Recognition of an HsdR N-terminal domain protein by a minibinder

A site that mixes greasy side chains, charged groups and exposed backbone poses a problem of matching. A binder has to cover the nonpolar surface while offering partners to the polar groups that it takes away from water. The target here is a Type I restriction enzyme HsdR N-terminal domain-containing protein from a Flavobacteriia bacterium, and the binder is a 67-residue miniprotein. All structures and outcomes below are computed predictions, with no experimental check.

Target sequence, which may be one domain of the protein: MFHKLSFPATELKLQKKEAKIQVFCLIRKKWLNLTPEEWVRQHVIAYLIRSQQIPASRIAVEKSFHYHDRKKRWDIVSYDGHGQPEILVECKAPEVPVTEETLHQISAYQHVVKARKLILTNGIDCLSFDGIRWHRGIESI

Starting binder: QKSLSDEEIMRALYSDEFRPQFEQMLKKIEELLKDDGGDPEVQKQVRKLRRQFWEAFYQVIIELLDQ

Backbone model:
């Protein structure tokens, strides 16, 4: 159910501090409170590094881009070998539904950023857009 | 601090100590969403159960960290 993510299992570095559980983020290089959304974000980061073989040095977290009249912050961005954005990810907590309506709203940014893929995931469901078609499942990443 | 995997956490959640209440919470969430998931009162109950689930999930992690 929503407690078992669709992403591959991964080891996370965890600690207890001041009555809260924290997770260490390899990208931000700091401890963060382990919220349901952060749980998802860390699994996506691990998937990009281990399953997609993207170097950690090509991944940014909480990265903003400027569009004509607005700014959009993405949870995770990966870059290609030329320094261009390649994959843009929006993460939600597992209990938050992933819908085509939400995906449509974020797809408007793709042609401005020139990313190859946009991904919307709550860790259980995953929708991706490659500029032409929408795909379902983490294997489409 | 300690490195833990999803599998270690899930194994602890399905231990004799946690499994009965954990499975009961998940089963009730599924039943509520299946019958009338759009009802605001049902959604309120589901949010409460999901919050209780995350509290149990964090408690399992705390116990693993204390080992």

The binder has a short strand followed by three helices. In the strand, Lys2 and Leu4 form backbone hydrogen bonds with target Leu14 and Leu12, respectively. The first helix meets target His3, Ala9, Trp39 and His43, and the second covers the target's N-terminus. The third lays Phe53, Trp54, Phe57 and Tyr58 across a surface that includes target Phe2, Ile21, Leu34, Pro36 and Trp39. Each mutant is made from the best design so far and compared with it.

The first mutant, D6Q, ranks better than the starting design. In the binder's first helix, Asp6 lies against target Ala9, Trp39 and His43, and hydrogen bonds to His43 and the Thr10 backbone. Gln6 stays against target Trp39 but now rests on target Leu5 and hydrogen bonds to its backbone. A longer, neutral amide probably suits these partly nonpolar surroundings better than a carboxylate does. The change is carried forward.

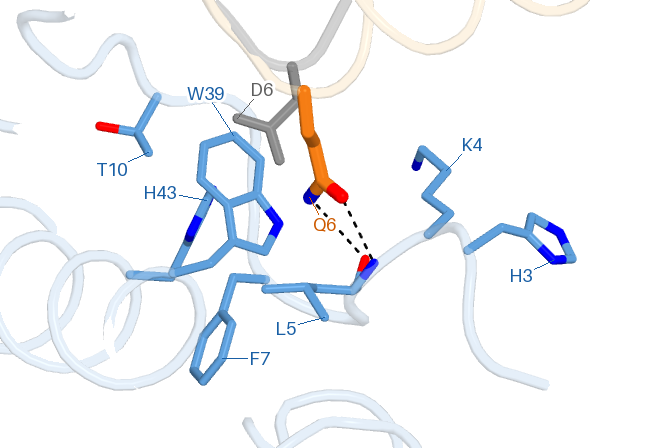
D6Q, with the old side chain in gray, the new one in orange, and target residues including Leu5, Thr10, Trp39 and His43 in blue. In every panel, a dashed line is a polar contact in that particular model; the text counts only contacts that most of the models share.

With L4Y, S5Y and I9V, predicted binding is weaker. In the binder's strand, Leu4 bonds to the backbone of target Leu12 and leans on target Leu14, whereas Tyr4 bonds to the Leu14 backbone, which suggests altered strand pairing. Binder Tyr5 gains contact with target Glu11 and Lys13, but the shorter Val9 no longer reaches target Trp39 as Ile9 does. Either disturbance could explain the result, and the changes are dropped.

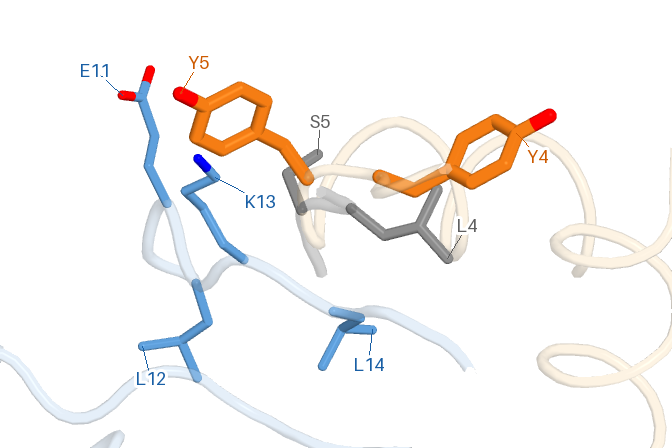
L4Y and S5Y beside target Glu11, Leu12, Lys13 and Leu14, with the old binder laid onto the new pose.

The mutant E7N, F53L, I62V ranks about the same. At binder position 7, a salt bridge to target Lys4 becomes a hydrogen bond. In the third helix, Leu53 keeps target Phe2 but loses His3, and Val62 keeps target Ile21 but loses Lys16. The hydrogen bonds from binder Trp54 to target Glu95 and from binder Tyr58 to the backbone of target Leu34 also disappear. Neither seems indispensable, although new contacts made by binder Gln6 and Trp54 may compensate. The mutant is not kept.

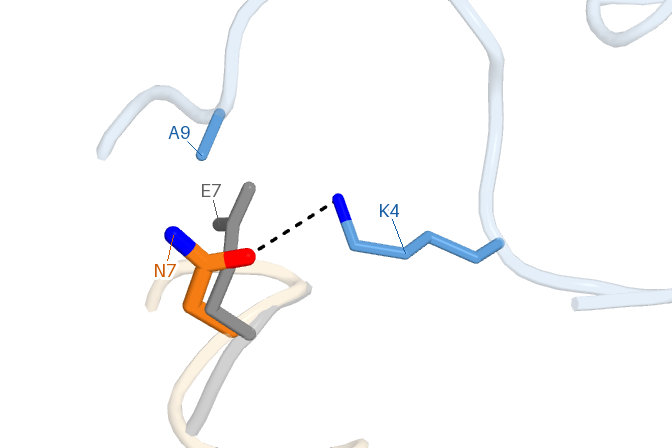
E7N with target Lys4 and Ala9.

Combining Q6V, W54I and Y58F makes predicted binding far weaker. Binder Val6 still touches target Trp39, but its side chain cannot hydrogen bond to the backbone of target Leu5. Binder Trp54 spans target Pro36, Pro94 and Glu95, whereas Ile54 meets Phe2 and Pro36. Binder Phe58 remains on target Ile21 and Leu34 without the hydroxyl that bonds to the backbone. Polar anchors and a large ring are removed together, so the loss cannot be assigned to one change.

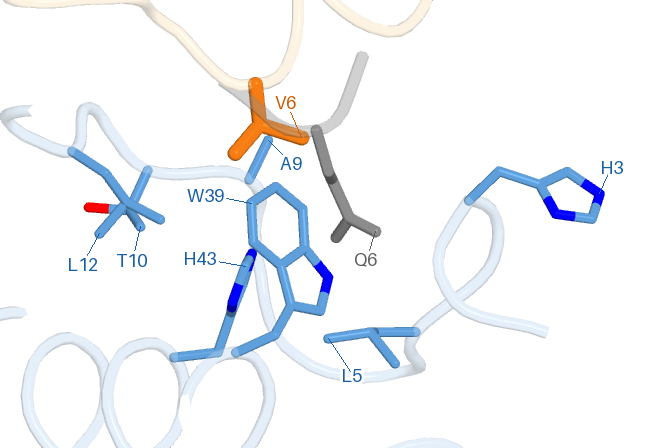
Q6V among target residues including Leu5, Ala9, Trp39 and His43.

A mutant carrying E7L, I9K and F53W ranks far worse. Binder Leu7 cannot make the salt bridge of Glu7 with target Lys4, and Lys9 leaves target Trp39 without finding a lasting partner. Binder Trp53 holds target Phe2 but not His3, and the binder as a whole shifts on the target. A charge placed at a nonpolar contact is one plausible cause, though the other changes may contribute.

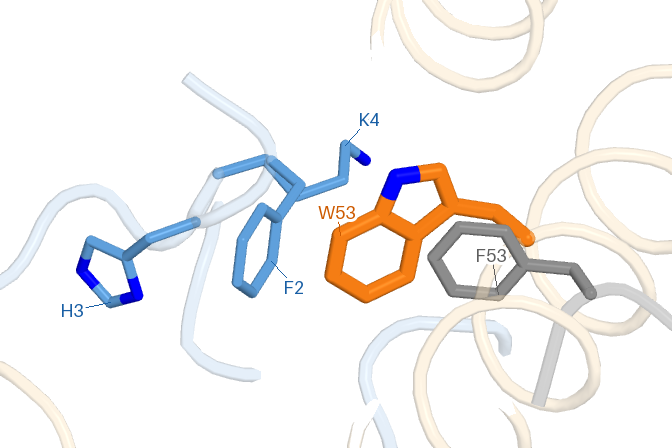
F53W beside target Phe2, His3 and Lys4.

The single change D66E leaves predicted binding essentially unchanged. Near the end of the binder's third helix, either acid only grazes target Lys16. The extra methylene group appears to add nothing at this edge of the interface, and Asp66 stays.

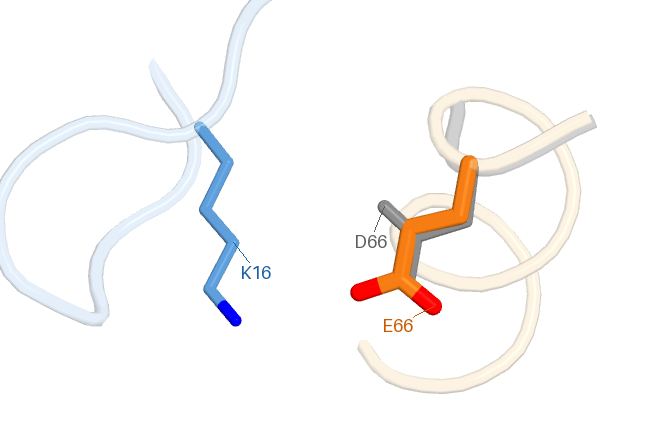
D66E with target Lys16.

L26I ranks about level with the best design so far. Leucine and isoleucine both rest on target Phe2 from the binder's second helix, so this contact seems to tolerate either branching pattern. Leu26 is retained.

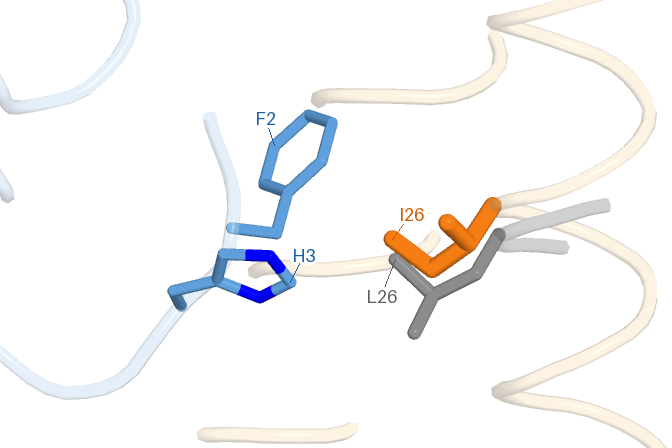
L26I next to target Phe2 and His3.

On its own, W54F gives weaker predicted binding. The indole of binder Trp54 lies on target Pro36 and Pro94 and donates a hydrogen bond to Glu95. Phe54 touches target Thr35 and Pro36 but no longer engages the loop bearing Pro94 and Glu95. Nearby, binder Tyr58 moves its hydrogen bond from the backbone of target Leu34 to that of Ile21. Since an earlier mutant loses the Glu95 bond at no evident cost, the size and shape of the indole probably matter beyond that bond. Trp54 stays.

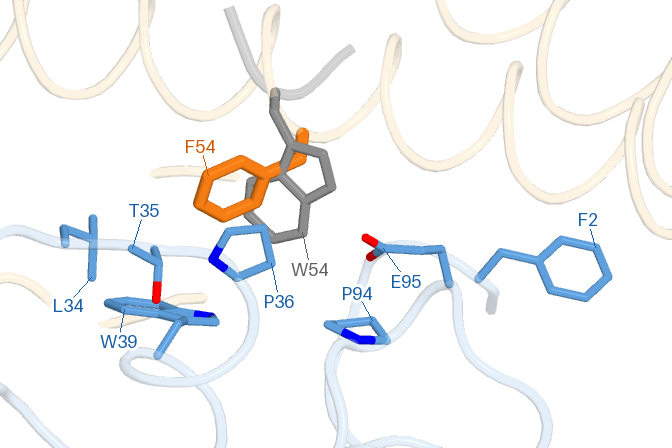
W54F among target residues including Thr35, Pro36, Pro94 and Glu95.

Together, Q1V, F57Y and I62N make little difference to the ranking. Binder Val1 lies on target Gln15 and Trp31 just as Gln1 does, and Tyr57 preserves the contact of Phe57 with target Trp39. Binder Asn62 gives up target Ile21 but hydrogen bonds to Lys16, so a polar contact may be offsetting a nonpolar one. None of these changes is carried forward.

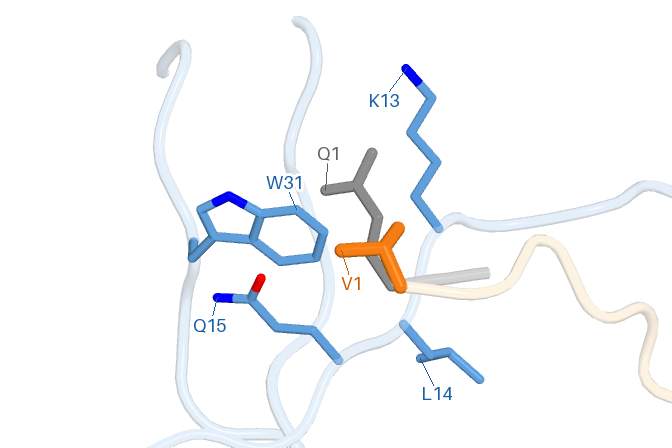
Q1V with target Lys13, Leu14, Gln15 and Trp31.

For S5Q, L26W and F53S, predicted binding is far weaker. Binder Gln5 gains contact with target Glu11. However, the bulky Trp26 loses the hold of Leu26 on target Phe2 and merely brushes Met1, while the small Ser53 keeps target Phe2 but loses His3. Binder Met10 and Phe22 also part from target His3. The likely cause is poorer nonpolar cover over the target's N-terminus, although the changes are not tested separately.

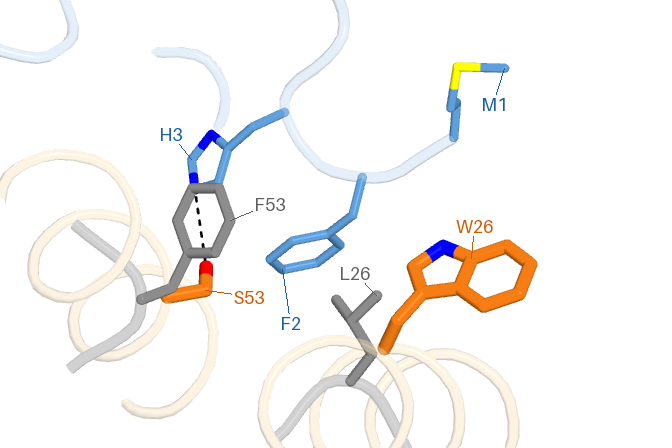
F53S and L26W around target Met1, Phe2 and His3.

The mutant L4H, W54I, I62H ranks far worse. It replaces the binder leucine on target Leu14, the indole on target Pro36 and Pro94, and the isoleucine on target Lys16 and Ile21. The binder can no longer be placed reliably on the target, so there are no new contacts from which to explain the result.

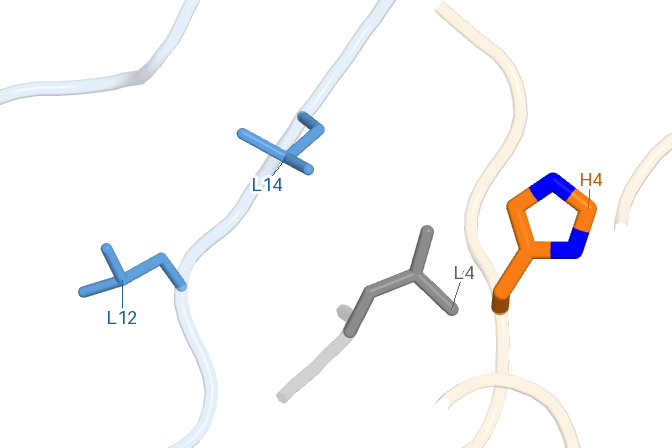
L4H near target Leu12 and Leu14, with the mutant laid onto the earlier design's pose.

With K2M, M10I and I62E, predicted binding is stronger. Binder Met2 keeps the backbone hydrogen bond that Lys2 makes with target Leu14. In the first helix, Ile10 touches target His3 and Lys4, where Met10 touches only His3. In the third, Glu62 gives up the contact of Ile62 with target Ile21 and forms a salt bridge with Lys16. That charge pair is an attractive explanation, since valine and asparagine at this position appear in mutants with no gain, but no mutant isolates it. All three changes join D6Q in the best design so far.

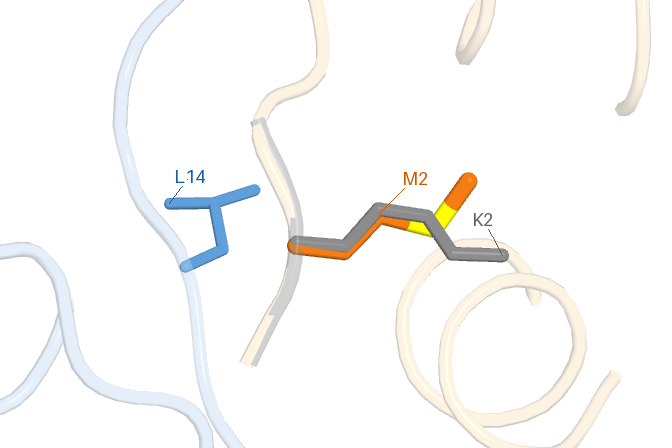
K2M beside target Leu14.

Against this design, F22S, Y58F and L65F together rank far worse. Binder Ser22 loses the contact of Phe22 with target His3. Binder Phe58 lacks the bond of Tyr58 to the backbone of target Leu34, and trades target Ile21 for Thr35, Pro36 and Trp39. Binder Phe65 adds target Ile21 to the contacts of Leu65, while the unchanged Trp54 comes off target Pro36. The aromatic face of the third helix seems to be rearranged, and its new contacts do not make up for the losses.

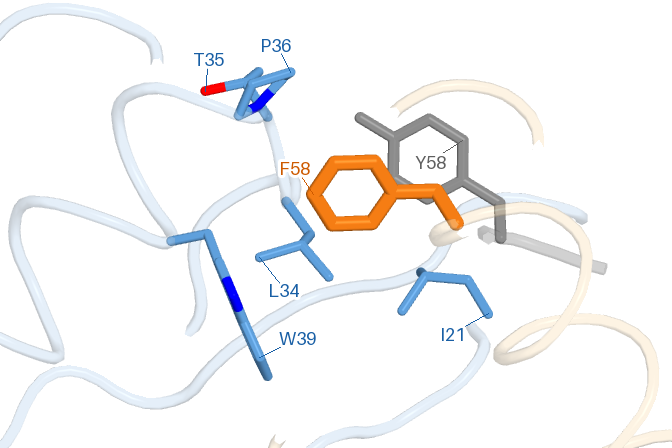
Y58F with target Ile21, Leu34, Thr35, Pro36 and Trp39.

Introducing Q1T, L4Y and W54Y leaves predicted binding far weaker. The original binder residues touch target Trp31, Leu14 and the Pro36 and Pro94 pair, respectively, but the mutant's placement is too uncertain to show what replaces these contacts. The outcome agrees with earlier mutants altered at binder positions 4 and 54, without separating their effects.

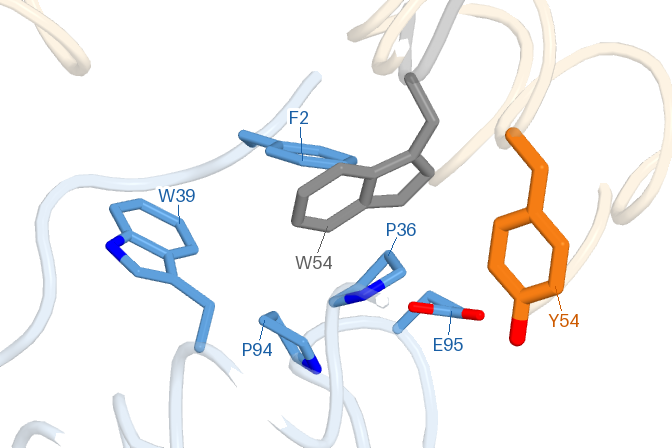
W54Y with target Phe2, Pro36, Trp39, Pro94 and Glu95.

E30S ranks about the same as the best design so far. Neither glutamate nor serine at this position in the binder's second helix makes a persistent contact with the target, which probably explains the indifference. Glu30 stays.

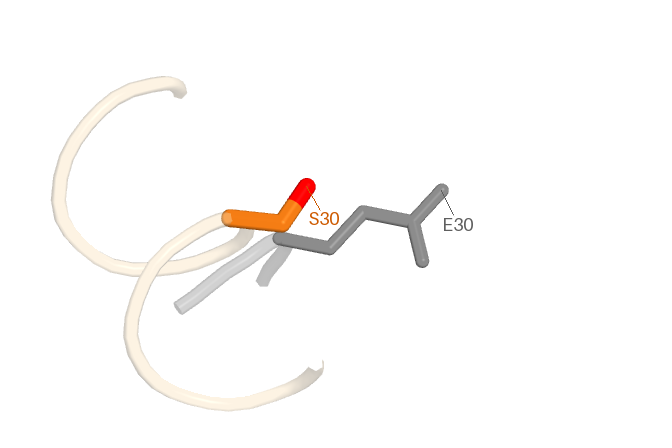
E30S, with no target residue close enough to be drawn.

The mutant F22Y, W54V, I61F ranks far worse. It adds a hydroxyl to the binder ring on target His3, shrinks the side chain on target Pro36 and Pro94, and enlarges the one on target Leu14 and Ile21. No dependable arrangement of the complex emerges, so contacts cannot settle the cause. Loss of the indole is a reasonable suspect, because every mutant lacking it ranks worse.

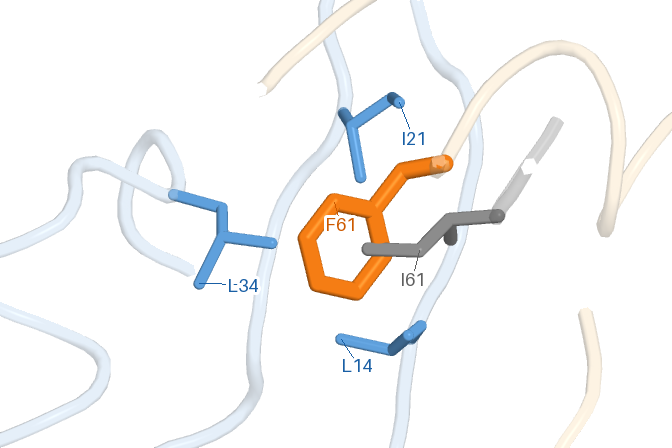
I61F beside target Leu14, Ile21 and Leu34.

The best design overall carries K2M, D6Q, M10I and I62E. It ranks better than the start, and its interface is predicted with confidence.

Final binder: QMSLSQEEIIRALYSDEFRPQFEQMLKKIEELLKDDGGDPEVQKQVRKLRRQFWEAFYQVIEELLDQ

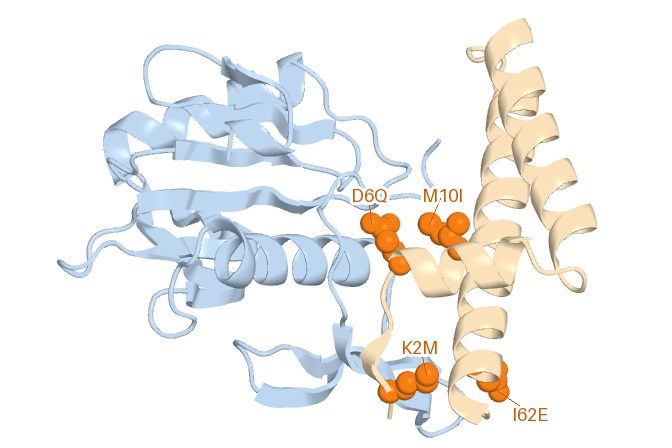
The whole final complex, with the target in pale blue, the binder in pale orange, and the side chains that differ from the start as orange spheres.

Against this target, the predictions favor a broad nonpolar face with polar groups placed to meet backbone and charge. The best supported choices, each tested by a single change, are tryptophan at binder position 54, spanning target Pro36 and Pro94, and glutamine in preference to aspartate at position 6, reaching the backbone of target Leu5. Evidence from combined changes favors binder Leu4 in the strand paired with target Leu12 and Leu14, Ile9 on target Trp39, and Tyr58 on target Ile21 and Leu34. It also favors nonpolar side chains at binder positions 10, 22, 26 and 53 around target Phe2 and His3. The best design keeps an aromatic ring at position 57 and aliphatic side chains at 61 and 65, and its glutamate at 62 may help by pairing with target Lys16.

The predictions tolerate modest changes at binder positions 1, 26, 30 and 66. They argue against replacing Trp54, even with another aromatic residue. With less certainty about the individual changes, they also argue against a ring at position 4, a shorter or charged side chain at 9, serine at 22 or 53, tryptophan at 26 or 53, and phenylalanine at 58.